The target is translation initiation factor 5A from Archaeoglobus fulgidus.

Target sequence: MKQQVEVRQLREGGYVVIDDEPCEILSISVSKPGKHGAAKARIDAIGIFDSQKRSIVQPVTAKIYVPIVERKRAQIISVTGNVAQLMDLETYETFELEVPEELKDKMEQGREVIYLESLGKRKIERMA

Starting antibody Fv, with heavy (HC) and light (LC) chains each numbered sequentially: VH: QITLKESGPTLVKPTQTLTLTCTFSGFSLSTRGIGVSWIRQPPGKALEWLASILYNDRRLYNPSLKSRLTVTKDTSKNQVVLTMTNMDPVDTATYYCARATIKSSDYWGQGTLVTVSS VL: DIQMTQSPSSLSTSVGDRVTITCRASQDVNFYLAWYQQKPGKAPKLLIYDGTKLQSGVASRFSGSGSGTDFTFTISSLQPEDVATYFCQQDSGPPLTFGQGTKLEIK

A model of the two together, with the target as the first chain:
């Protein structure tokens, strides 16, 4: 799910959709190209799921999509190699996600994680 | 004043594990968009990116070396640690740490030469 | 992985000459391309980022142009202190990859 906002409403540390990917905003630079032109913002962002840089330049009055980013709790059911089987603690849905390299020493059966969900994509963010 | 410095052994034997520490000052690894990268350069050869660790603790590894690499950070000590297992003579290189930003790698340590030899 | 191909591999020219080095990416990297200078026994120094932007404290005789897959680095008037190896690097995302370098010498 996503919502439209004006570019002027965006802030660093927030989110933006660029090329259909949910991204974390790293910096916003605003400039006014002339006396009569609308101010423009350059948004530099990094993909939440793919770590790829993305940039966009838009007038501050333009509409842009902001993704819904949810943080949910899951219990670790099992870990096999670099894949964890998880169960969402509200819905009891089970699913598999890759174990993040930064968490591989902490991922044990029975422990809980926080995972991100946005635009149909999921990843493990941290231990709960 | 931003600085980075690599420290660790300069000579290791084949099969041993290399541990290098990057000690930096003048910036925080907690700042959004900031990271530290490890990059090596064999004598007379191109630079090769090894790993990065980011402000949000995300860790990224060169896929060709991923099974051998671990990168960690201690933000309170301004340190990043690289561990590389099963060293081989072909891993002889100068190892650098560098600050990673959205503007590329803008500050580099002096490098440390690591020789892998029996 | 995005392969970076630099040309030429070496170049010998005279003080005051214009120097041009090219870099080609195997895939579109937008403008996420950096140029580094490396002198013998020293760490690389960032000169150009985002394809065209001059890093703070870098002499104005250095410049970069291009986007997408084809990039050019230029020294408008070679100085003796510019003897070095020059590398391009794509910085669009992991894995980060470097060109093989161009060794620049003075005749």

All structures and binding outcomes here are computational predictions, and none has been measured.

## Variant 1

HC Y61, in CDR-H2, rests against target E101. What does HC Y61->R do?

Prediction: Affinity is expected to stay about the same, so the starting antibody remains the working design. HC R61 forms a salt bridge with target E101 while HC K66 loses its own, which suggests an even trade.

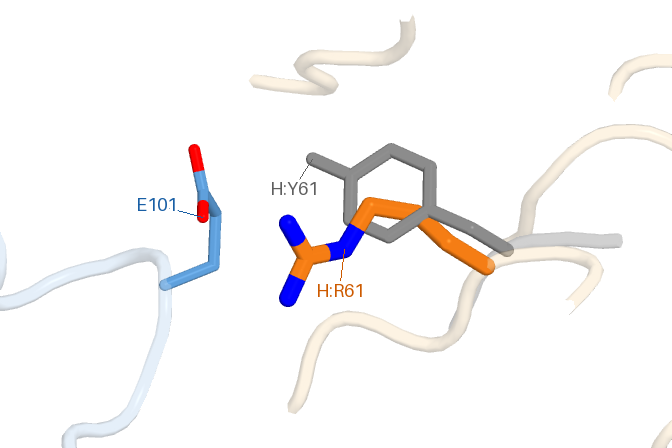
HC Y61->R beside target E101, with the old side chain gray, the new one orange and target residues blue. In every panel, a dashed line is a polar contact in that particular model; the text counts only contacts that most of the models share.

## Variant 2

HC G33, in CDR-H1, just grazes target L26. How does HC G33->L fare?

Prediction: The variant is predicted to bind far more weakly and is dropped. No reliable bound structure emerges, so the cause is uncertain; leucine may not fit the space or backbone shape that glycine allows.

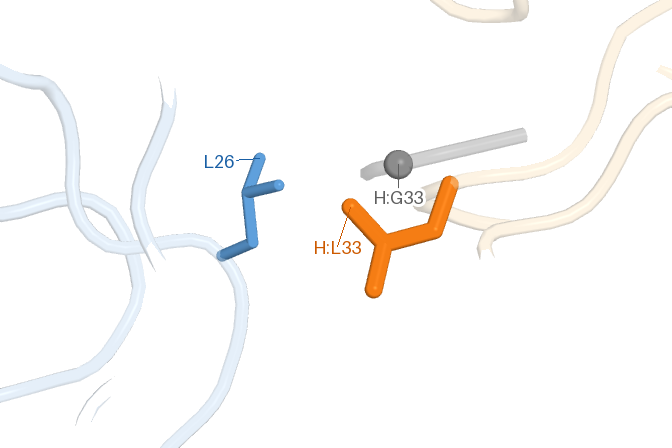
HC G33->L near target L26.

## Variant 3

LC D50 (CDR-L2) forms a salt bridge with target R42, and LC P94 (CDR-L3) lies against target S51. What follows from LC D50->E with LC P94->I?

Prediction: The pair is expected to reduce affinity slightly and is not kept. Both contacts survive, though HC R32 loses its salt bridge to target E24. Neither mutation can be singled out.

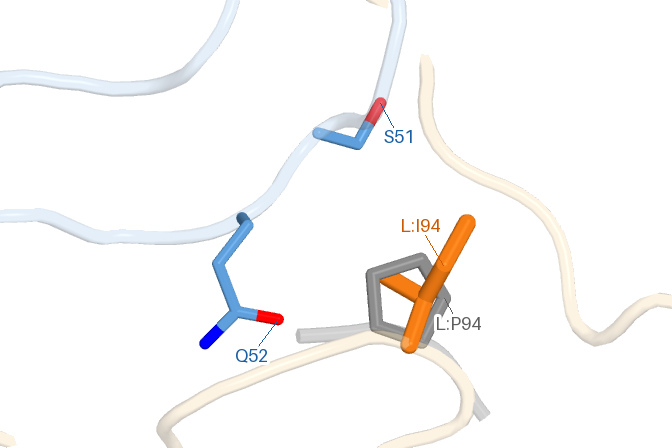
LC P94->I with target S51 and Q52.

## Variant 4

HC R58 (CDR-H2) hydrogen-bonds to the target's S51 and I48 backbone, close to its positive K123. HC S104 (CDR-H3) brushes target K53. What happens with HC R58->K plus HC S104->T?

Prediction: Weaker binding is predicted, and the working design stands. HC K58 loses the hydrogen bonds but stays near target K123, while HC T104 remains peripheral. Each mutation's share is unclear.

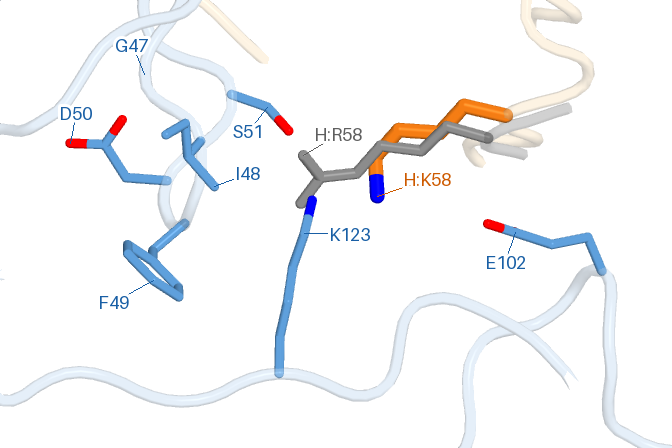
HC R58->K with target I48, S51 and K123.

## Variant 5

LC Y32, in CDR-L1, leans on target K53 and hydrogen-bonds to target S55. How does LC Y32->K affect binding?

Prediction: It is expected to reduce affinity and is discarded. Lysine gives up those contacts and sits near target R42. Lost ring packing and repulsion between positive charges are the likely costs.

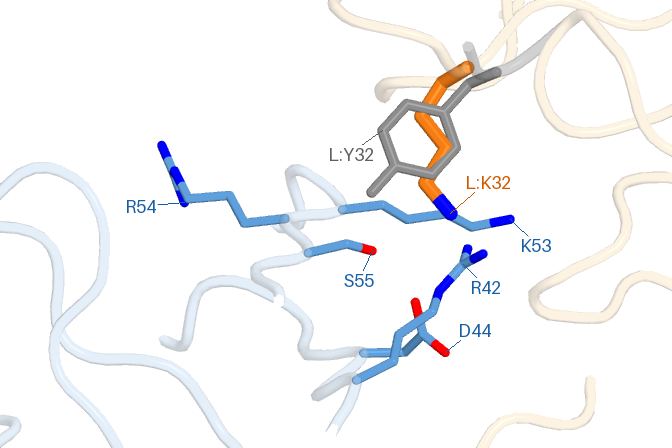
LC Y32->K with target R42, K53 and S55.

## Variant 6

HC S104 skims target K53, and LC S92 (CDR-L3) pairs backbone to backbone with that residue. What about HC S104->T with LC S92->K?

Prediction: Little change in affinity is expected, and neither is retained. HC T104 makes no lasting contact. LC K92 keeps the backbone hydrogen bond, which probably needs no particular side chain.

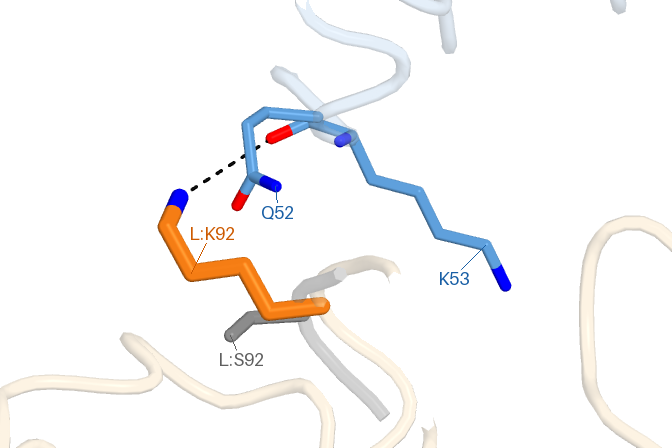
LC S92->K beside target Q52 and K53.

## Variant 7

LC Y32 contacts target K53 and hydrogen-bonds to target S55. What does LC Y32->F, which removes the hydroxyl, do?

Prediction: The variant is predicted to bind about as tightly, and tyrosine stays. Phenylalanine loses the hydrogen bonds but lies along target K53 and R54, suggesting that the ring matters more than the hydroxyl.

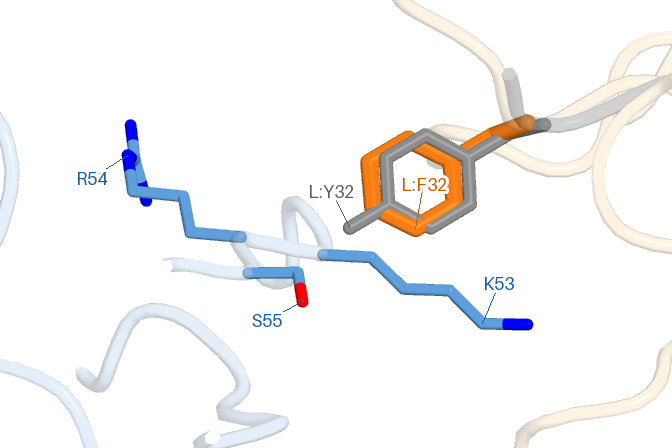
LC Y32->F with target K53, R54 and S55.

## Variant 8

HC R58 hydrogen-bonds to target I48 and S51. How does HC R58->K behave alone?

Prediction: Modelled affinity is essentially unchanged, as is the working design. Lysine only grazes target S51 and E102, so arginine's hydrogen bonds seem to offer little net benefit. This mutation alone does not account for variant 4.

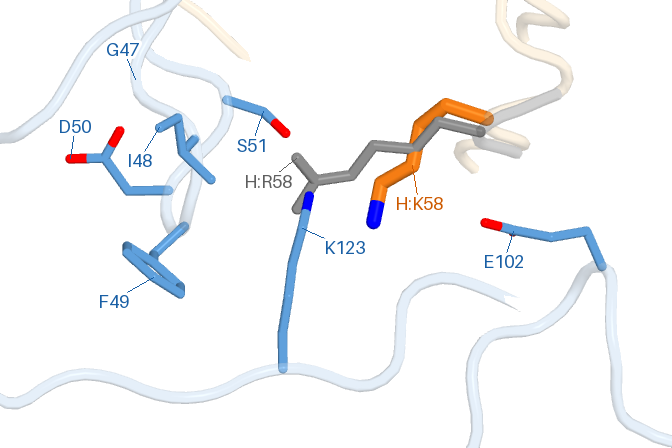
HC R58->K near target I48, S51, E102 and K123.

## Variant 9

LC S92 shares a backbone hydrogen bond with target K53. What is the effect of LC S92->L?

Prediction: The mutation is expected to enhance affinity slightly and joins the working design. The backbone bond persists, and HC L60 now meets target S51. Leucine shows no new contact of its own that explains the gain.

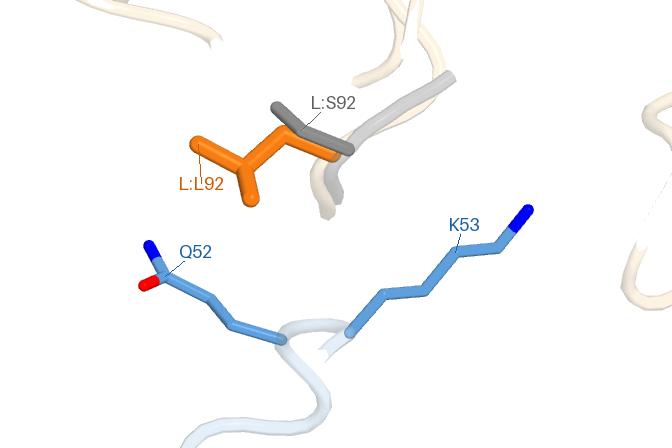
LC S92->L beside target Q52 and K53.

## Variant 10

LC P94 sits against target S51. How does LC P94->A compare?

Prediction: This variant is predicted to bind slightly more weakly, so proline stays. Alanine makes no stable contact, and HC R58 loses hydrogen bonds to the target backbone. Proline's rigid ring may help shape CDR-L3, which would also fit variant 3.

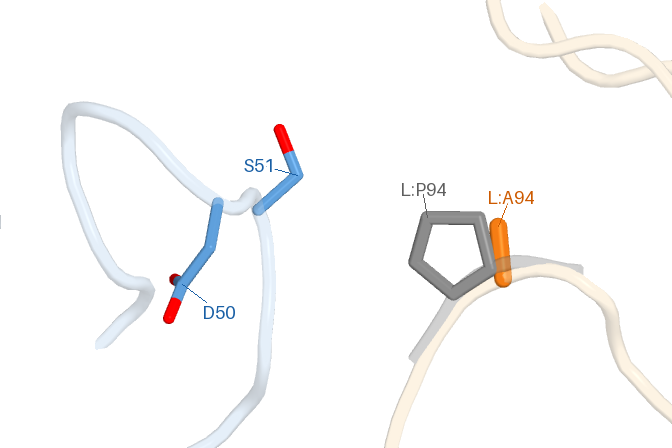
LC P94->A with target D50 and S51.

## Variant 11

HC D57, in CDR-H2, lightly touches target E102. What comes of the charge reversal HC D57->K?

Prediction: No appreciable shift in affinity is expected, and the mutation is set aside. Lysine finds no consistent partner, so this position is probably too peripheral for its charge to count.

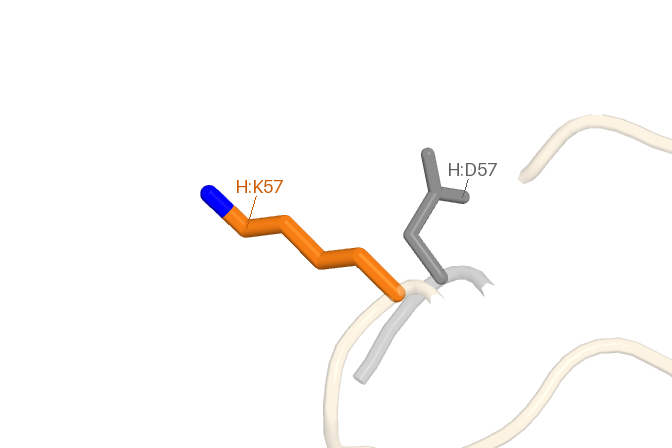
HC D57->K, with no target residue close enough to draw.

## Variant 12

LC Y32 still engages target K53 and S55. What does LC Y32->F do now that LC L92 is present?

Prediction: Computed affinity again holds level, and tyrosine is retained. Phenylalanine contacts target K53 and R54, supporting the idea that the hydrogen bonds to target S55 are dispensable.

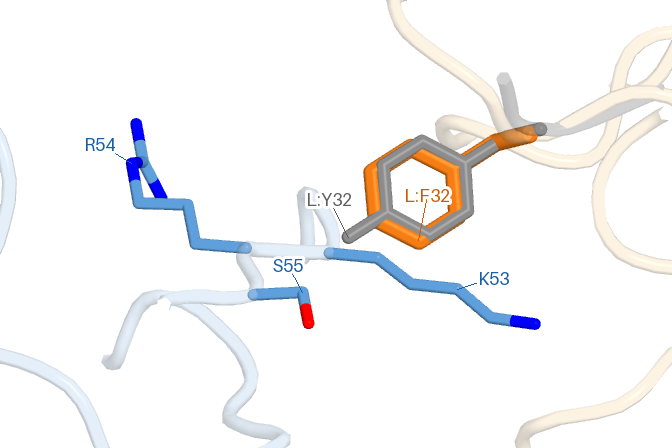
LC Y32->F alongside target K53, R54 and S55.

## Variant 13

HC Y61 lies against target E101. What happens with HC Y61->H?

Prediction: Similar binding is predicted, leaving the working design as it is. Histidine keeps the contact. Since tyrosine, arginine and histidine perform alike, this site appears tolerant.

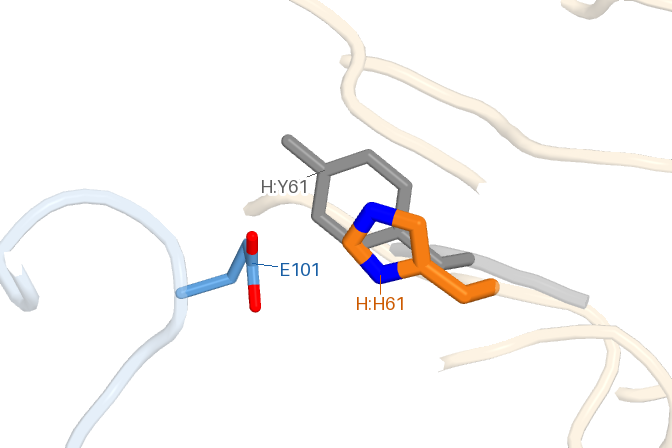
HC Y61->H beside target E101.

## Variant 14

HC I102, in CDR-H3, nestles against target L26 and D44, and its backbone hydrogen-bonds to target K53. How does HC I102->V fare?

Prediction: The mutation is expected to reduce affinity and is not adopted. Valine keeps the contacts with target L26 and K53 but no longer reaches target D44. Isoleucine's extra carbon probably fills this patch more fully.

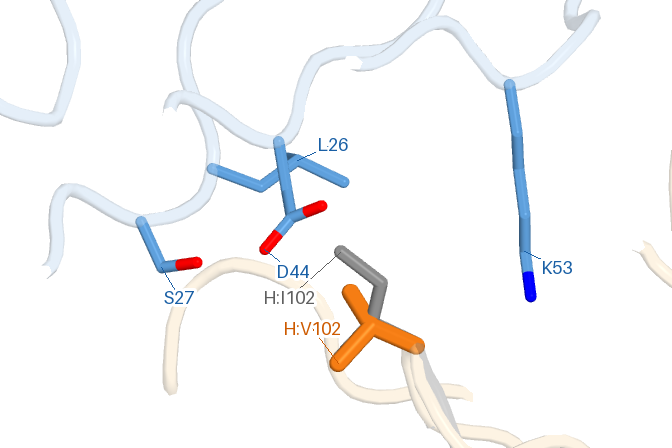
HC I102->V with target L26, D44 and K53.

## Variant 15

In the working design, HC R58 hydrogen-bonds to the target's S51 and the backbone of its G47, I48 and F49, near target K123. What does HC R58->Q do?

Prediction: The variant is predicted to bind slightly more tightly and becomes the working design. Glutamine keeps only the bond to target S51. Removing a positive charge near target K123 may outweigh the lost contacts; lysine, which keeps the charge, brings no gain.

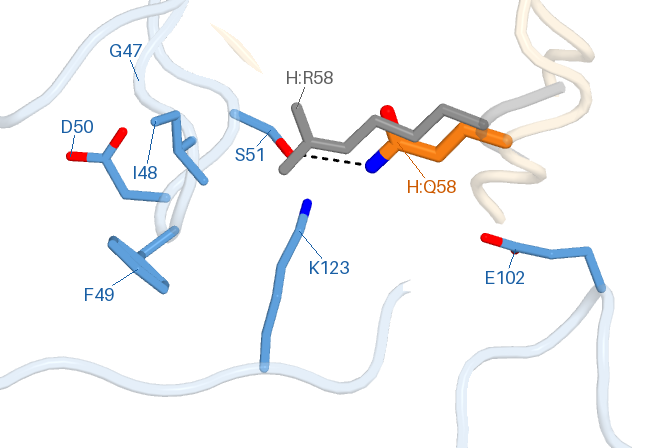
HC R58->Q with target G47, I48, F49, S51 and K123.

## Variant 16

LC F31, in CDR-L1, now makes only glancing contact with target R42 and S55. What follows from LC F31->K?

Prediction: Expected affinity hardly moves, and phenylalanine stays. Lysine hydrogen-bonds to target S55 but brings its charge near target R42, and these effects may cancel.

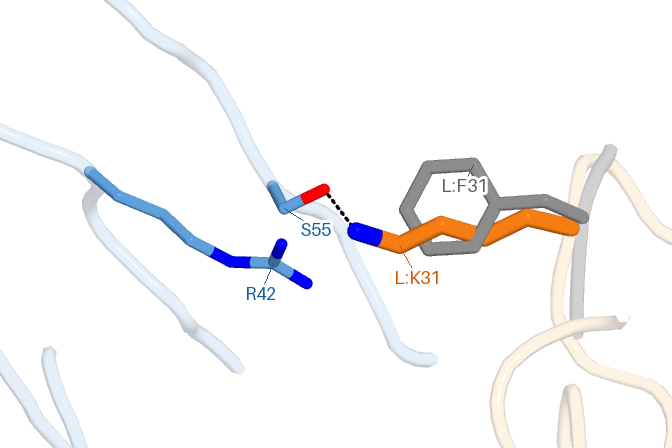
LC F31->K near target R42 and S55.

## Variant 17

HC L60 (CDR-H2) brushes target S51, while HC K103 (CDR-H3) has no stable target contact. What results from HC L60->H with HC K103->Y?

Prediction: Together they are expected to enhance affinity, and both enter the working design. HC Y103 settles against target I46 and K53 and hydrogen-bonds to the target's S51 backbone, while HC H60 stays marginal. Tyrosine, offering both a broad ring and a hydroxyl, is a plausible contributor, but neither mutation is tested alone.

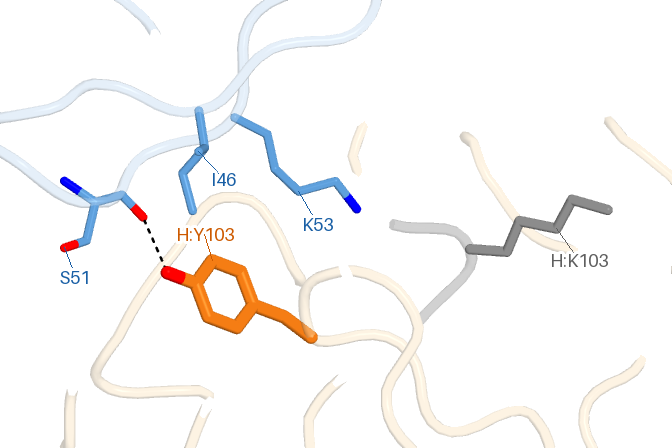
HC K103->Y with target I46, S51 and K53, the old binder laid onto the new pose.

## Variant 18

LC F31 now rests on target R42 and S55, and LC D50 forms a salt bridge with target R42. How does LC F31->H plus LC D50->Q compare?

Prediction: This variant is predicted to bind more weakly and is dropped. LC H31 hydrogen-bonds to target R42, but neutral LC Q50 loses the salt bridge, and HC Y103 slips from target I46 and S51. These losses may explain the result, though the mutations' effects cannot be separated.

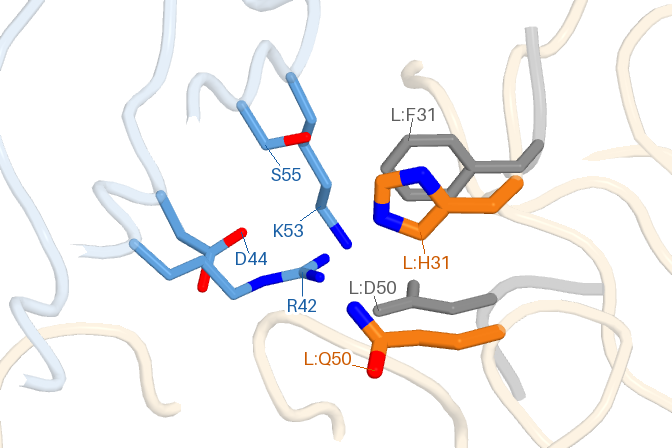
LC F31->H and LC D50->Q with target R42, D44, K53 and S55.

## The final design

The best design is variant 17, which carries LC S92->L, HC R58->Q, HC L60->H and HC K103->Y. It is predicted to bind far more tightly than the starting antibody, and its interface is modelled with confidence.

Final sequence: VH: QITLKESGPTLVKPTQTLTLTCTFSGFSLSTRGIGVSWIRQPPGKALEWLASILYNDQRHYNPSLKSRLTVTKDTSKNQVVLTMTNMDPVDTATYYCARATIYSSDYWGQGTLVTVSS VL: DIQMTQSPSSLSTSVGDRVTITCRASQDVNFYLAWYQQKPGKAPKLLIYDGTKLQSGVASRFSGSGSGTDFTFTISSLQPEDVATYFCQQDLGPPLTFGQGTKLEIK

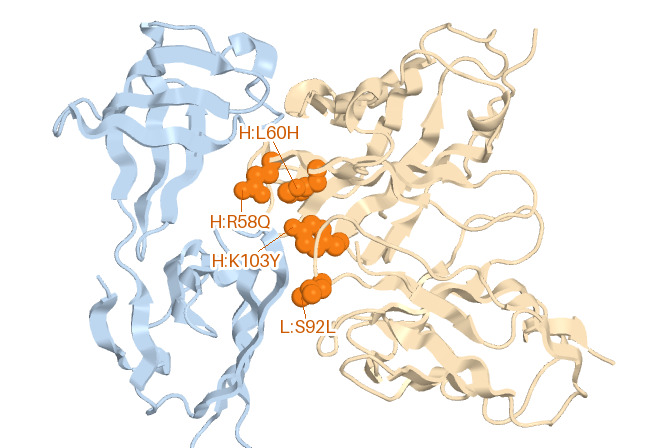
The final complex, with the target pale blue, the binder pale orange and side chains that differ from the start as orange spheres.

## What this target wants

The predictions favor a binder that surrounds target K53. LC D91 supplies the opposite charge, LC L92 pairs with its backbone, and LC Y32, HC I102 and HC Y103 press around it. They favor an aromatic ring at LC 32, isoleucine over valine at HC 102, and HC Y103 together with HC H60. Smaller preferences are leucine at LC 92, proline at LC 94 and neutral, polar glutamine at HC 58.

Salt bridges flank this core in the model: LC D50 with target R42, HC R32 with target E24, and HC K66 with target E101. HC 57 and HC 61 tolerate the changes tried.

The predictions argue against leucine in place of HC G33 above all. They also disfavor lysine at LC 32, near target R42, and the paired loss of LC F31 and LC D50, the ring and the acid that meet that same arginine.